Researcher: The target is a DUF222 domain-containing protein from Actinomycetospora, possibly just one domain of it. Its sequence is MGGLEAVDPAGLVGVEVIDYVRECHRARNRDTARFLTGLHEAGRTEAGRRQRRSVLDEFSGDEAAAALGWSRAMAARWLDLADDLLGRLPQVHAAMRGGDLDESKARVFSDWTRDLADDHAHQVC

The starting nanobody, numbered sequentially along its chain, is QVQLAESGGGLVQAGGSLRLSCAASGRDFEILIMGWFRQAPGKERDFVAGILWDVGTTYYADSVKGRFTITRDNYKNTLYLQMDSLKPEDTAVYYCKGTVLDLITGIVYDVWGQGTLVTVSS

Where is the site?

Modeller: It is largely helical, with target V108, F109 and W112 forming a hydrophobic patch beside K105. Every structure and outcome here comes from prediction, without any binding measurements.

Researcher: What does I51F do? Binder I51, in CDR2, only grazes target F109.

Modeller: Predicted stability is about unchanged, so the starting design remains the incumbent. The mutant cannot be placed reliably, leaving its contacts uncertain.

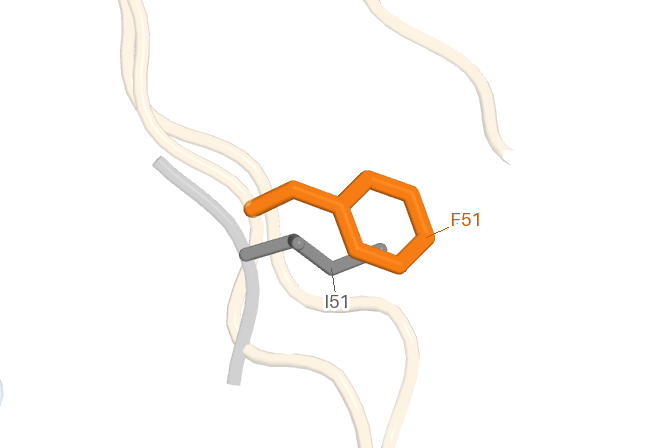
The I51F mutation, with no target residue near enough to draw; close-ups show old side chains in gray, new ones in orange and target residues in blue. In every panel, a dashed line is a polar contact in that particular model; a bond that most other predictions lack is treated as absent in the text.

Researcher: And G50E? The binder's neighbouring G50 also just brushes target F109.

Modeller: That mutant is less likely to bind, by the model, and is dropped. Its pose is uncertain, but burying a charge beside an aromatic ring may be costly.

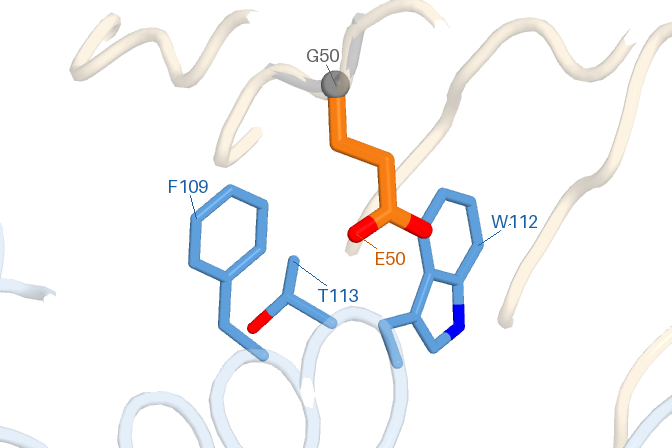
G50E overlaid on the earlier pose, with target F109, W112 and T113.

Researcher: In CDR1, binder I33 rests against target V108, F109 and W112. What about I33V?

Modeller: It is predicted to stabilize the complex, and becomes the incumbent. Valine keeps the same partners, so contacts alone don't explain the gain. Perhaps having one carbon fewer eases a tight fit.

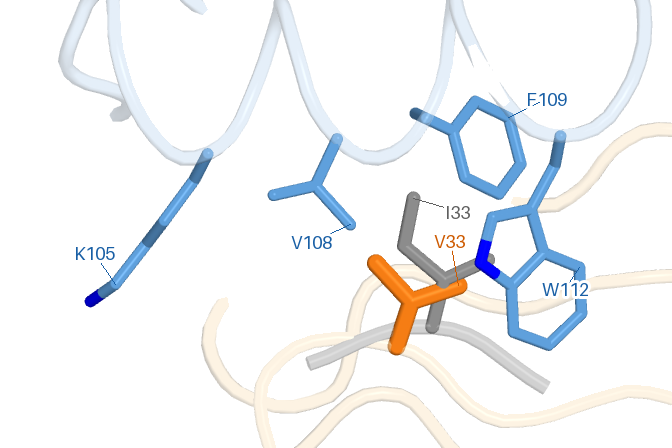
I33V with target K105, V108, F109 and W112.

Researcher: How does L52K fare? Binder L52, in CDR2, nestles among target V92, L101 and F109.

Modeller: By the model, it is far less likely to bind, so leucine stays. No dependable pose emerges. Lysine would probably bring a positive charge into a greasy pocket near target K105.

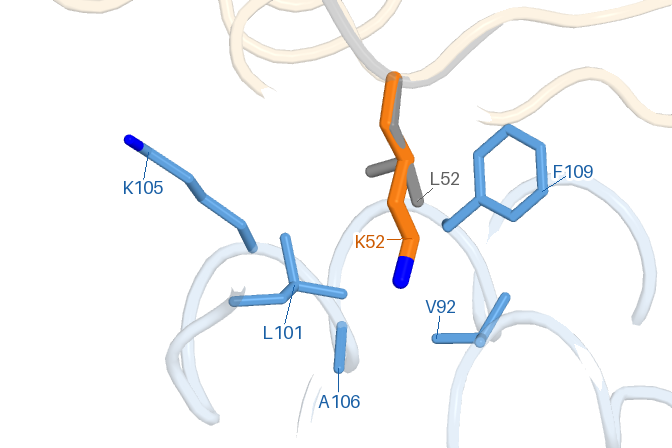
L52K overlaid on the earlier pose, with target V92, L101, K105, A106 and F109.

Researcher: Take V33M+G50W. Binder V33 meets target V108, F109 and W112, while G50 skims F109.

Modeller: The pair is predicted to destabilize the complex greatly and is discarded. The binding geometry is unresolved. Two larger side chains may crowd the same patch, though neither can be blamed individually.

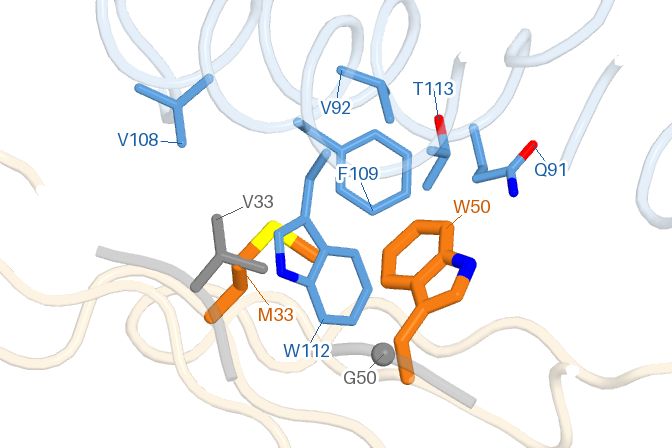
V33M+G50W with target Q91, V92, V108, F109, W112 and T113.

Researcher: What about K97I+T99M, in CDR3? Both original residues lie against target W112, and T99 also hydrogen-bonds to it and touches V108.

Modeller: This mutant is less likely to bind, by the model, and the incumbent stands. There is no trustworthy pose. Methionine lacks threonine's hydroxyl, which could matter, but so could removing the lysine.

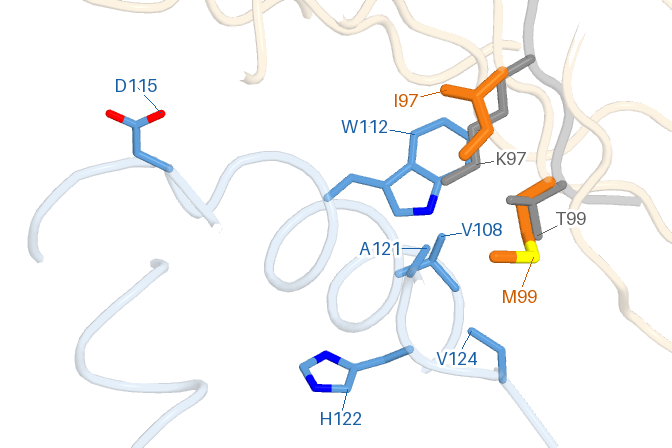
K97I+T99M with target V108, W112, D115, A121, H122 and V124.

Researcher: Binder G35, in CDR1, makes only faint contact with target W112. What happens with G35K?

Modeller: A large destabilization is predicted, so glycine is kept. The mutant's placement is uncertain, but there may be no room for a long, charged side chain beneath that tryptophan.

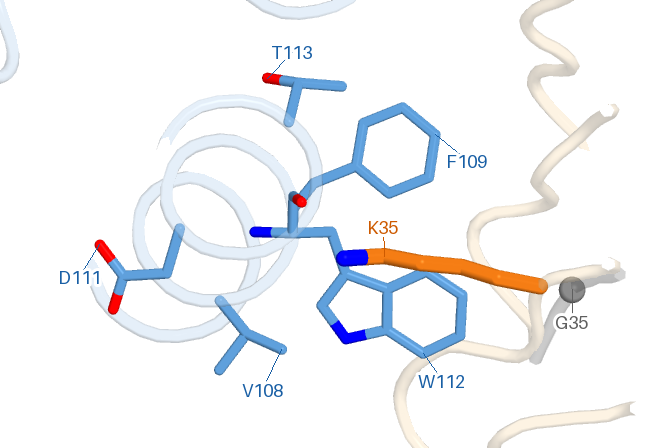
G35K overlaid on the earlier pose, with target V108, F109, D111, W112 and T113.

Researcher: And D110S? Binder D110, in CDR3, has no lasting contact with the target.

Modeller: It is predicted to destabilize the complex and is not kept. Serine finds no steady partner either, and binder T99 loses its packing against target W112. The aspartate may help hold CDR3 in shape.

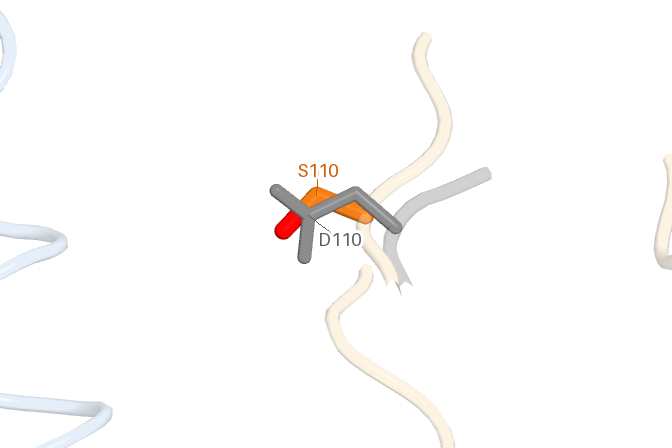
D110S, with no target residue near enough to draw.

Researcher: Binder V55, in CDR2, leans on target D100 and L101. How does V55A compare?

Modeller: The model makes it less likely to bind, so valine remains. Alanine scarcely reaches either residue. Binder L32 gains contact with target K105, apparently too little to compensate.

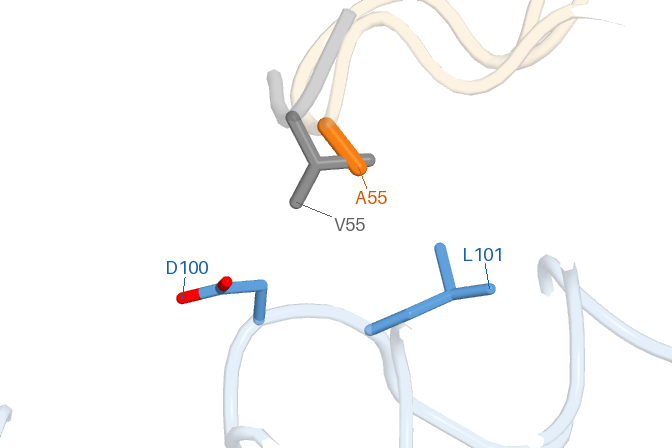
V55A with target D100 and L101.

Researcher: What of T99F? Binder T99 touches target V108 and W112, hydrogen-bonding to the latter.

Modeller: Destabilization is predicted, and threonine stays. The ring still meets both residues, but the hydrogen bond disappears, as does the salt bridge from binder D54 to target K105. Together with K97I+T99M, this suggests that hydrophobic bulk cannot replace the small polar side chain.

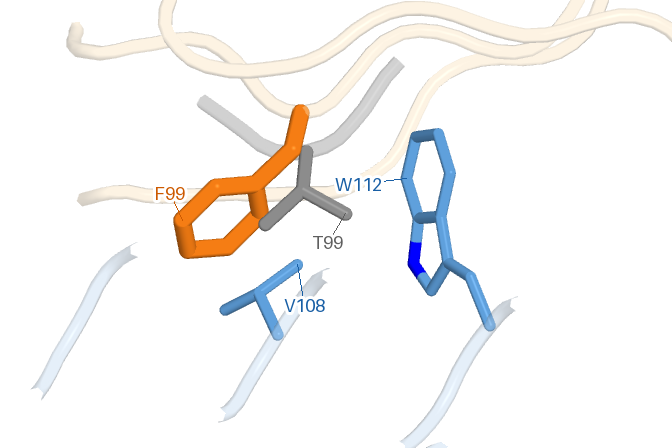
T99F with target V108 and W112.

Researcher: Consider L32F+V33W, in CDR1. Binder L32 grazes target K105, and V33 sits against V108, F109 and W112.

Modeller: The mutant is much less likely to bind, by the model, and is set aside. It has no reliable pose. Overcrowding is plausible, but this pair alone cannot show which ring is responsible.

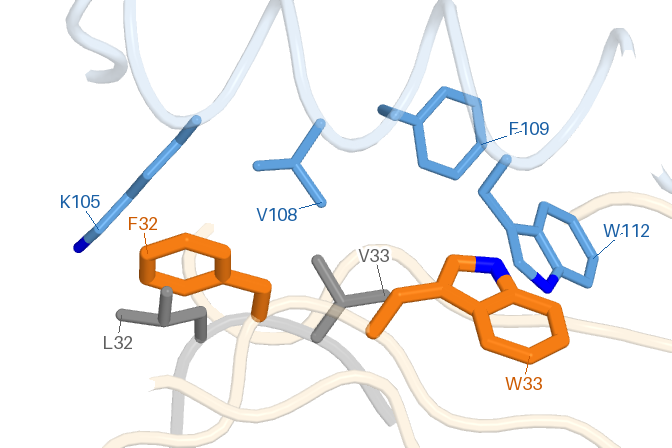
L32F+V33W with target K105, V108, F109 and W112.

Researcher: And L32F alone, replacing that leucine's light contact with target K105?

Modeller: It is predicted to stabilize the complex and joins I33V in the incumbent. Phenylalanine lies against K105, whose long carbon chain and positive charge can both suit an aromatic face. That points to V33W as the trouble in the preceding pair.

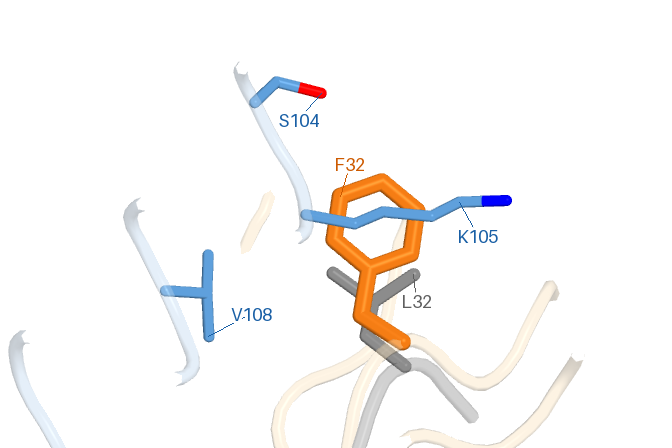
L32F with target S104, K105 and V108.

Researcher: What does G50M+T57I do in CDR2? Binder G50 brushes target F109, and T57 contacts Q91.

Modeller: By the model, this mutant is more likely to bind, and both mutations enter the incumbent. M50 reaches target F109, W112 and T113, while I57 keeps Q91 and adds V92 and F109. Binder L52 and D54 also gain packing against target K105, although binder T58 loses a backbone hydrogen bond to Q91, and Y59 loses contact with F109.

The added hydrophobic contact probably outweighs those losses, but the credit cannot be divided. Methionine, uncharged and flexible, may fit where glutamate or tryptophan would not.

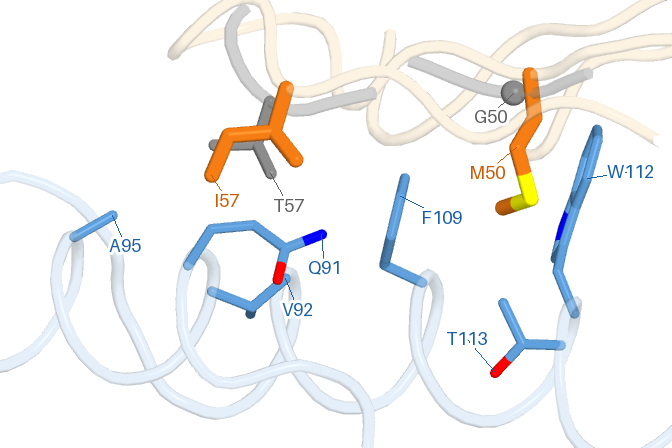
G50M+T57I with target Q91, V92, A95, F109, W112 and T113.

Researcher: Binder D54, in CDR2, lies against target K105 and forms a salt bridge with it. What about D54S?

Modeller: It is about as likely to bind, by the model, and the incumbent keeps aspartate. Serine only skims target L101 and K105. The bridge seems to add little, perhaps because water competes for its charges.

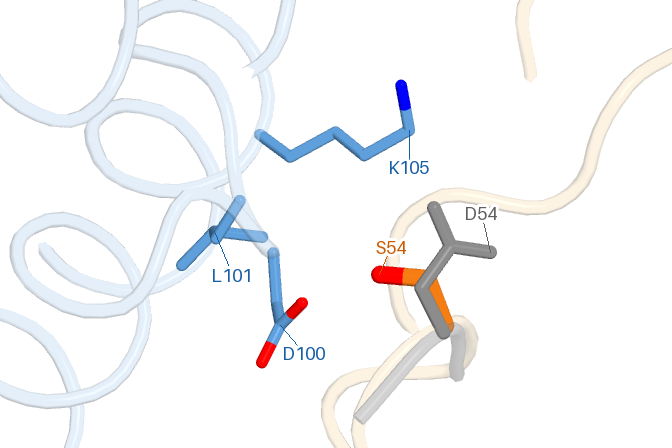
D54S with target D100, L101 and K105.

Researcher: And I57S? Binder I57 fits against target Q91, V92 and F109.

Modeller: That is predicted to destabilize the complex severely, so isoleucine stays. Serine loses V92 and hardly reaches Q91 or F109, though binder Y59 regains F109. The position apparently needs hydrophobic bulk.

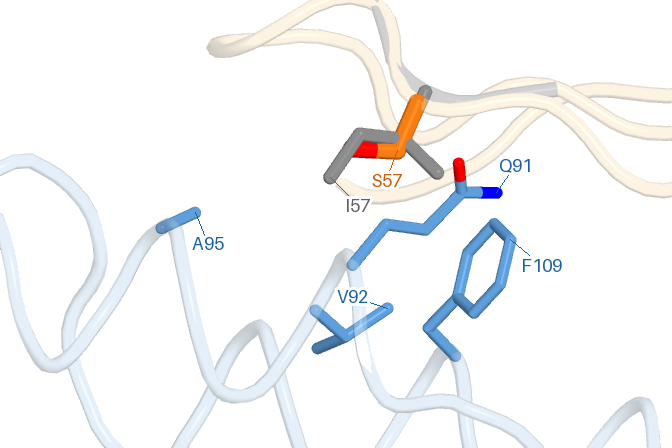
I57S with target Q91, V92, A95 and F109.

Researcher: Which design is best overall?

Modeller: The one carrying L32F+I33V+G50M+T57I. By the model, it is far more likely to bind than the start, and its interface is predicted with confidence. Its sequence is QVQLAESGGGLVQAGGSLRLSCAASGRDFEIFVMGWFRQAPGKERDFVAMILWDVGITYYADSVKGRFTITRDNYKNTLYLQMDSLKPEDTAVYYCKGTVLDLITGIVYDVWGQGTLVTVSS

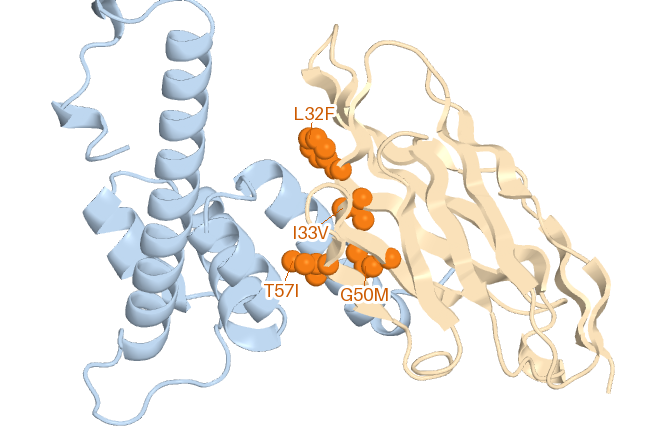
The whole final complex, with the target pale blue, the binder pale orange and side chains differing from the start as orange spheres.

Researcher: So what does this target want from a binder?

Modeller: The predictions favor closely fitted hydrophobic side chains around target V92, V108, F109 and W112. On the binder, that means compact valine at 33, leucine at 52, and methionine at 50 paired with isoleucine at 57. They also favor phenylalanine at 32 against target K105, valine at 55 beside target D100, and threonine at 99 hydrogen-bonding to target W112. Binder D110 is worth retaining despite its lack of steady contact, whereas D54's salt bridge looks dispensable.

They argue against lysine at binder positions 35 and 52, glutamate at 50, large rings at 33 and 99, and trimming 55 to alanine or 57 to serine.